The target was a bacterial DUF4258 domain-containing protein.

Target sequence: MPYVLTAHAADAMEKRNIRREWLESVLVAPGRKSPDLVDSSLEHWLRIIPEHDNRVLRVIVNIQANPLRVVTLYFDRTVRGQL

Starting nanobody, numbered sequentially along the chain: EVQLLESGGGLVQAGDSLRLSCAASGRTFSIKMMGWFRQAPGKEREFVAAIRWRSGITYYADSVKGRFTISRDNAKNTVYLQMNSLKPEDTAIYYCAAAGFLVSNIDGLEDALDYWGQGTQVTVSS

In silico complex, binder last:
Amino acid sequence: MPYVLTAHAADAMEKRNIRREWLESVLVAPGRKSPDLVDSSLEHWLRIIPEHDNRVLRVIVNIQANPLRVVTLYFDRTVRGQL
Amino acid sequence: EVQLLESGGGLVQAGDSLRLSCAASGRTFSIKMMGWFRQAPGKEREFVAAIRWRSGITYYADSVKGRFTISRDNAKNTVYLQMNSLKPEDTAIYYCAAAGFLVSNIDGLEDALDYWGQGTQVTVSS
């Protein structure tokens, strides 16, 4: 699936040491998708990352953009064990 | 890059008030949300309050509702935390934080924040 990173998302990946293969695994096979509560153009795509202690990577994407635009991403501790 | 600088911490008595400030500098046009967290000795860091930068919509932890007020001054790129009716339980290092993304999931806010200040100590004696 083609996608682009915003400048913010690229910075977030570097700052948080998020590997591109982890991001891409979420985009290929998200374990959960949910709409953003504020911005209807955005979705939250979540996946457990086995290679990183089964932490959940939350990727926020603009689904109205073509190609898909990754807005930001982070490991979300509040949903660990709930996927 | 955004830098955050807290000020206004100190030692006060129970029942007193204190106002914290957090000034943002650098690429401040990217800030969408700011907030305050605190960490008491031996405890996990916890959410205190947050404000959406443009709209001014605010969020509070239950433990501080009615006592603390978050506000912002967009012209000065500064967020404030007015803390009234302080209790010894409010003793903590208070951290300012900001995100370049509008975080809709307040429960997970801490992990979504992009920038953190160094913290300012607030001590409330009984």

Every structure and every change in binding described here was predicted by computation, not measured.

The first mutant carried D111->E in the binder's CDR3. D111 lay against target Y74, D76 and R77, forming a salt bridge with R77 and a hydrogen bond to its backbone. With this substitution, the binder was predicted to fall far short of the parent, the best design so far. The mutant could not be placed reliably on the target. Glutamate keeps the charge but is one carbon longer, so the site probably required aspartate's shorter reach.

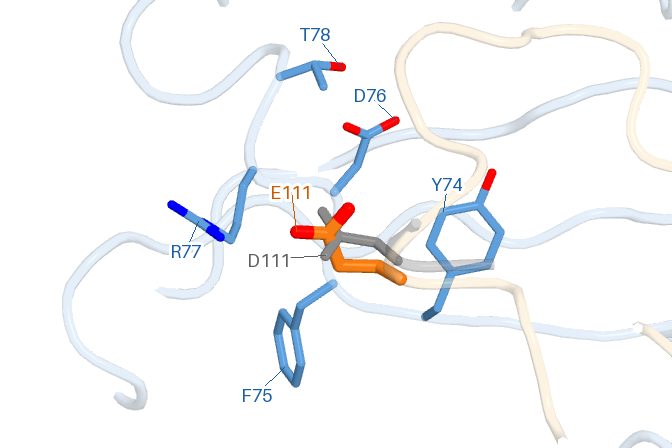
D111->E near target Y74, D76 and R77, with the old side chain in gray, the new one in orange and target residues in blue. The close-ups each come from a single predicted structure, whose polar contacts are dashed; the discussion ignores those that don't recur across predictions.

The next mutant combined F101->W and D114->P, both in CDR3. F101 rested on target L42, I60, V71 and T72, while D114 made a salt bridge with target R16 and hydrogen bonds with H8 and K15. Together the changes hurt predicted binding severely, leaving no dependable model of the complex. Tryptophan may have been too bulky, and proline lacks both the charge and the backbone NH of aspartate, but their effects could not be separated.

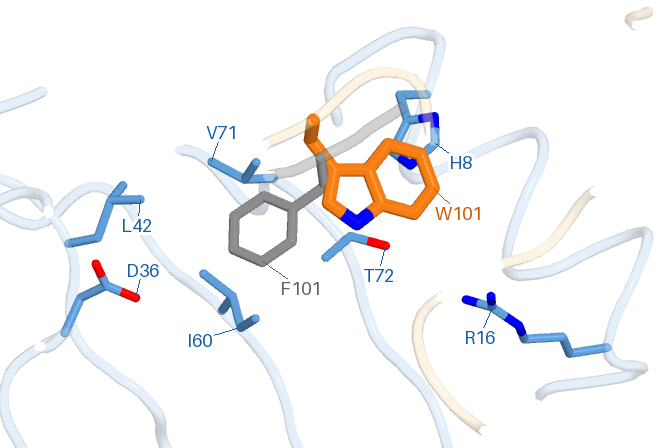
F101->W, overlaid on the parent's pose, with target L42, I60, V71 and T72.

In CDR2, R52->K replaced an arginine that only grazed target V38. This binder was expected to hold the target less avidly than the parent, and its position on the target became uncertain. So faint a contact did not explain the loss.

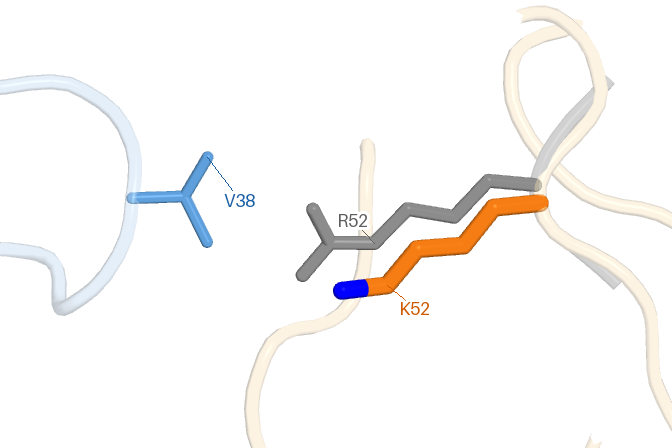
R52->K beside target V38.

D114->W and Y115->L came together. D114 held target H8, K15 and R16, whereas Y115 merely brushed K15. In the model, the pair appeared to leave the binder much worse at binding, with no convincing pose. Losing an acid from this basic patch was a plausible cause, although Y115->L could also have contributed.

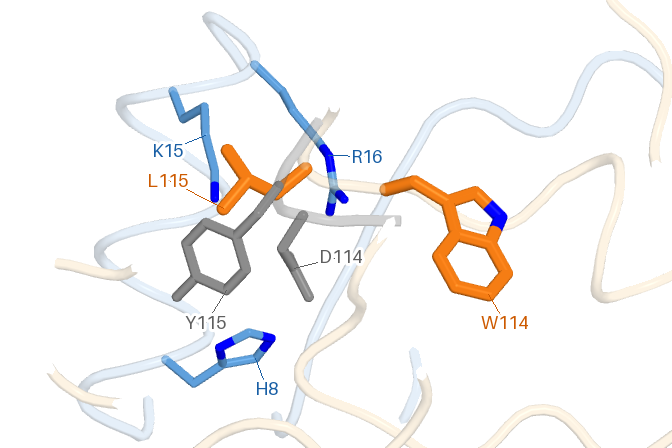
D114->W and Y115->L, overlaid on the parent's pose, with target H8, K15 and R16.

A112->M enlarged a CDR3 residue that sat against target Y74 and hydrogen-bonded to R16 through its backbone. The mutant was a far weaker predicted binder than the parent and found no reliable placement. A backbone held so close to the target may have left little room for a long side chain.

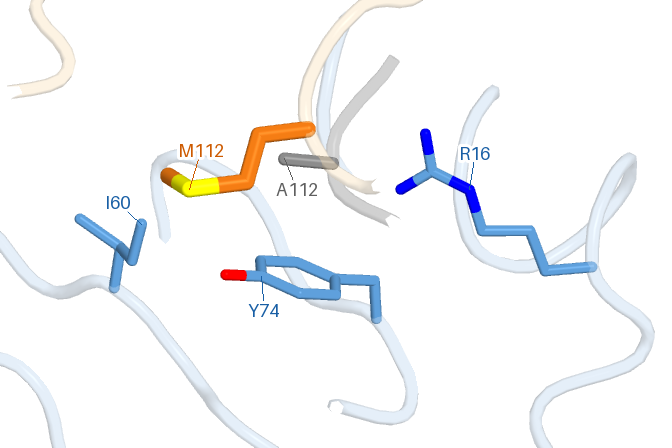
A112->M among target R16, I60 and Y74.

G100->L and S104->N were then made together in CDR3. G100 hardly reached target H8, while S104 hydrogen-bonded to target D36 and lay against L37 and V38. The predicted advantage went to the mutant, which became the parent. The binder shifted, with L100 meeting target H8 and V71, and N104 resting on L37. Binder K32 gained a salt bridge with target D39 and binder F101 reached target H44, though binder E110 and D111 each lost a bond to target R77. Leucine probably covered surface that glycine had left bare, but neither substitution was tested alone.

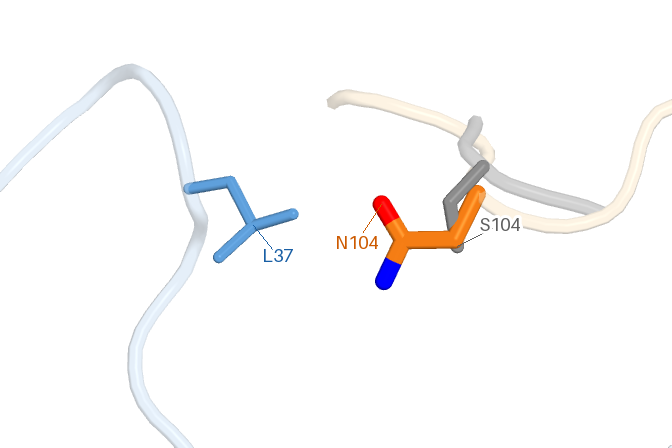
S104->N beside target L37, with the earlier binder overlaid on the new pose.

Y115->H altered a tyrosine that now leaned on target H8. With histidine there, the binder was predicted to underperform the parent badly, and no trustworthy pose emerged. The smaller, more polar ring may have supported the end of CDR3 less well.

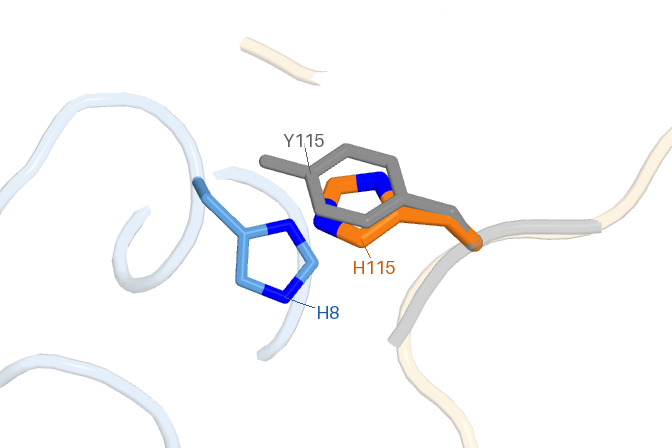
Y115->H, overlaid on the parent's pose, beside target H8.

G108->E added a side chain where CDR3 had only skimmed target T78. The change helped predicted binding and was carried forward. E108 formed a salt bridge with target R58 and a hydrogen bond with Y74, which apparently outweighed lying against the like-charged D76. The pose moved again: binder N104 bonded to the backbone of target L37 and binder E110 recovered target R77, while binder K32 and L102 lost their bonds to target D39 and D36, respectively.

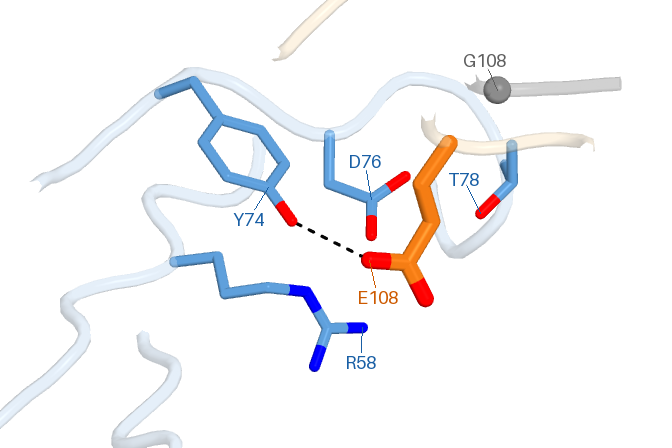
G108->E with target R58, Y74, D76 and T78.

Y115->S removed a ring that, in this parent, only brushed target D11 and K15. The binder was expected to bind much less avidly than the parent. S115 made no lasting contact, and binder F101 moved from target H44 and I60 toward H8 and V71. Since histidine had also fared poorly, tyrosine may have mattered more for shaping the loop than for touching the target.

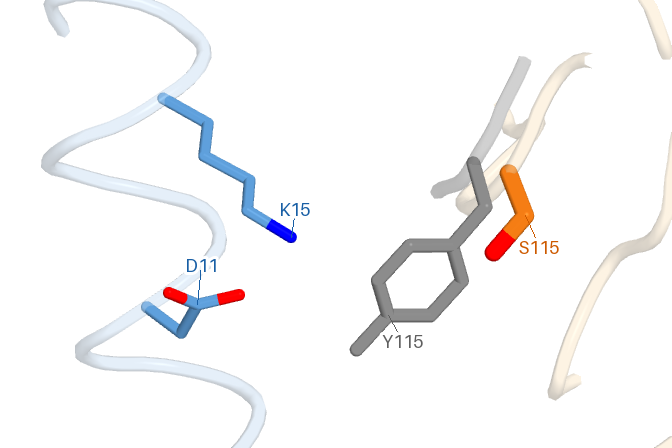
Y115->S near target D11 and K15.

N104->V replaced an asparagine that hydrogen-bonded to the backbone of target P35 and L37 and nestled against L37 and H44. The substitution appeared to leave the modelled binder far worse at binding, without a credible pose. Valine's side chain cannot form hydrogen bonds, as both asparagine and the original serine could, so this position probably needed a polar group.

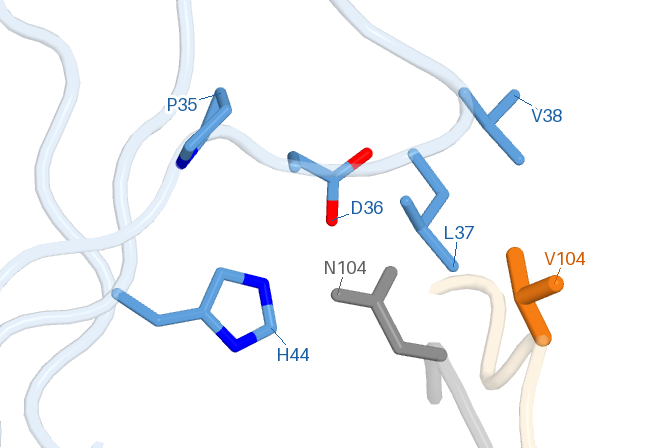
N104->V with target P35, L37 and H44.

R52->L put a hydrophobic residue in place of the CDR2 arginine, still only lightly touching target V38. This mutant was a much weaker predicted binder than the parent and could not be positioned with confidence. The contacts again offered no explanation. Because lysine had not sufficed either, arginine may have had a structural role within the nanobody that charge alone could not fill.

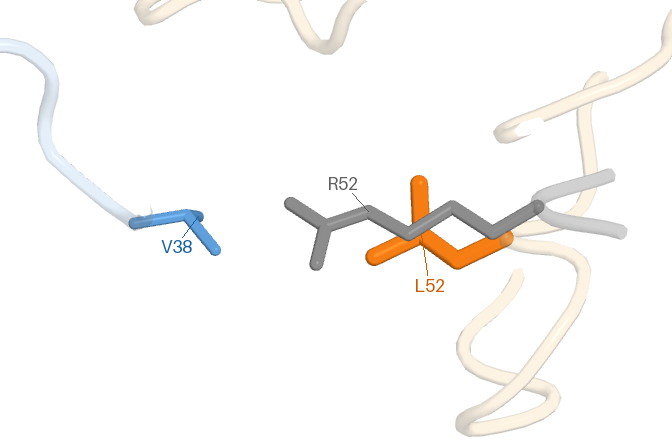
R52->L beside target V38.

E108->D shortened the side chain that bonded to target R58 and Y74 alongside D76. The predicted comparison favored the parent by a wide margin, and the mutant had no well-defined pose. Aspartate may have fallen short of R58 and Y74 while keeping its charge near D76. At binder position 111 the shorter acid had been preferred, so the two acids were not interchangeable in either direction.

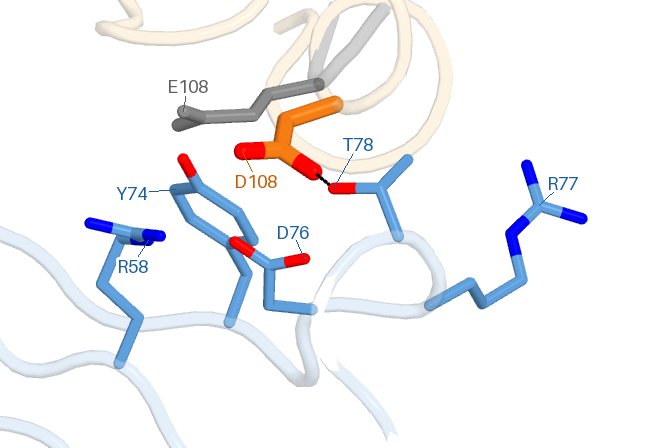
E108->D with target R58, Y74 and D76.

F101->L exchanged the ring lying on target H44, I60 and T72 for a smaller, branched side chain. A binder carrying it was predicted to trail far behind the parent. L101 still touched target I60 and T72 and reached V71, but it left H44, and binder E108 no longer rested on target D76. Leucine probably filled this largely hydrophobic patch less completely than a flat aromatic ring.

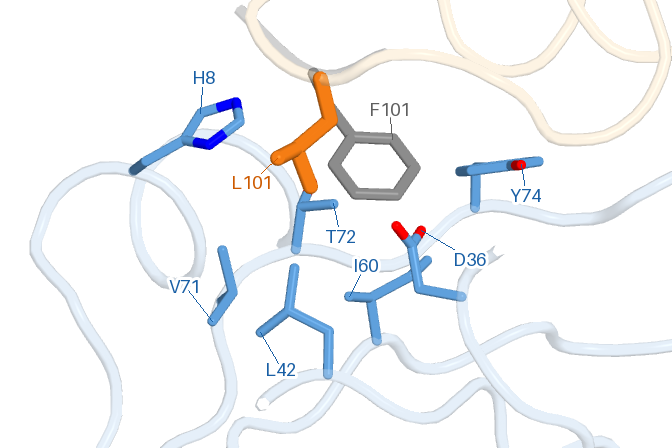
F101->L with target I60, V71 and T72.

L113->A trimmed a CDR3 residue whose contact with the target was a backbone hydrogen bond to R16. The change improved predicted binding, and the mutant became the parent. A113 kept that bond, binder D107 reached target T78, and binder E108 eased away from target D76. Binder F101 traded target H44 and I60 for H8 and V71, but it had done the same with Y115->S, so that move alone did not explain the gain. Shedding unneeded bulk may have let the loop settle better.

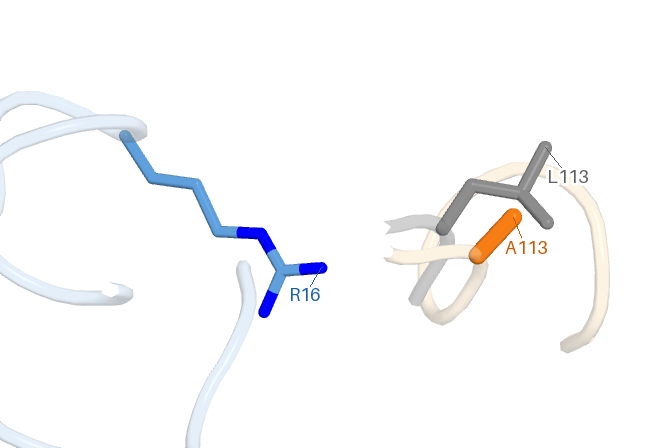
L113->A beside target R16.

M33->L changed a CDR1 residue that had no persistent contact with the target. This binder was expected to bind more avidly than the parent, and the substitution was kept. L33 also stayed clear of the target, but binder D111 gained contact with target F75. The effect was presumably indirect, perhaps through packing within the nanobody.

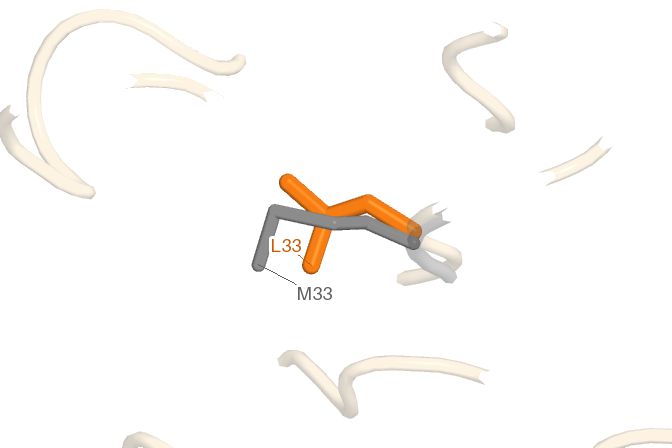
M33->L, with no target residue near enough to be drawn.

E110->Y and A112->L were introduced together. E110 formed a salt bridge with target R77, and A112 lay against target Y74 with its backbone bonded to R16. In the model, the pair left the binder much poorer at binding and without a reliable pose. Tyrosine could not keep the salt bridge, and leucine may have crowded position 112 as methionine seemed to, though neither could be singled out.

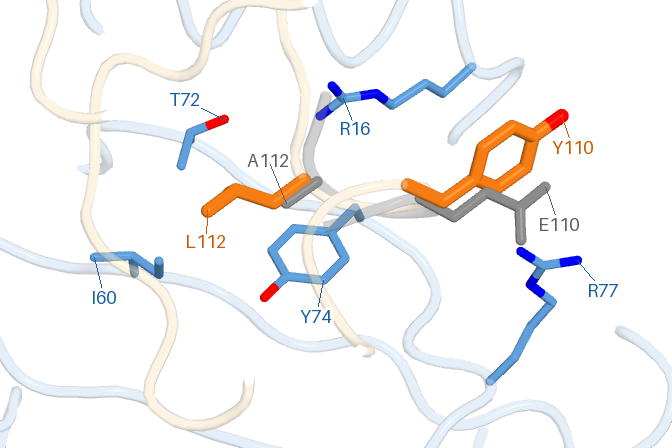
E110->Y and A112->L with target R16, Y74 and R77.

V103->P altered a CDR3 residue in glancing contact with target Y74. The mutant was predicted to bind about as well as the parent, which was retained. P103 touched Y74 just as lightly, and binder E108 again rested on target D76. The loop apparently tolerated proline's rigidity here without profiting from it.

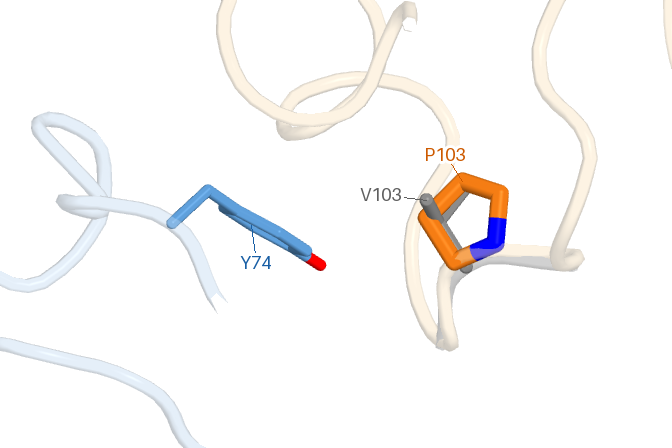
V103->P beside target Y74.

The best design overall carried M33->L, G100->L, S104->N, G108->E and L113->A. Its modelled interface was confident, and its predicted binding was far better than that of the starting nanobody.

Final sequence: EVQLLESGGGLVQAGDSLRLSCAASGRTFSIKLMGWFRQAPGKEREFVAAIRWRSGITYYADSVKGRFTISRDNAKNTVYLQMNSLKPEDTAIYYCAAALFLVNNIDELEDAADYWGQGTQVTVSS

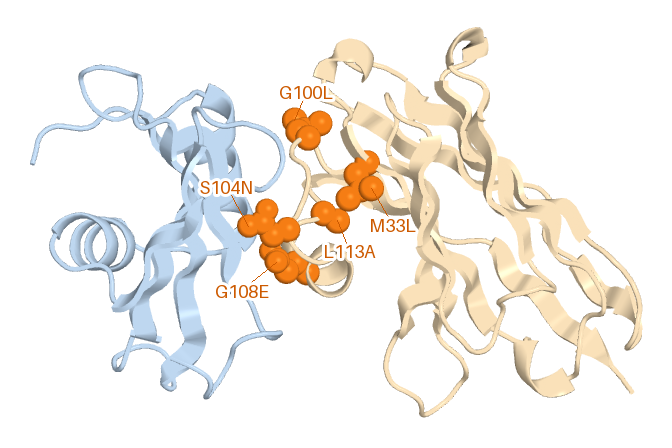
The final complex, with the target in pale blue, the binder in pale orange and the side chains that differ from the start as orange spheres.

Overall, the predictions favored a binder whose CDR3 carried the interface and met the target's arginines with acids of suitable length. These were binder E108 for target R58, binder E110 and D111 for target R77, and binder D114 for target R16, with H8 and K15 alongside. Length was tested directly at 108 and 111, whereas 110 and 114 were changed only together with other positions.

The models also favored hydrophobic cover of target H8, V71 and T72 by binder F101 and the neighboring L100, and a polar asparagine at binder 104 to engage the backbone of target P35 and L37. Alanine suited binder 112 and 113, where the backbone bonded to target R16, and leucine was preferred to methionine at binder 33, away from the target.

The predictions argued against swapping one acid for the other at binder 108 or 111, adding bulk at 112, shrinking F101 to leucine, or making 104 hydrophobic. They also favored leaving binder R52 and Y115 alone: both made little contact with the target, yet every mutant that replaced either was predicted to bind worse.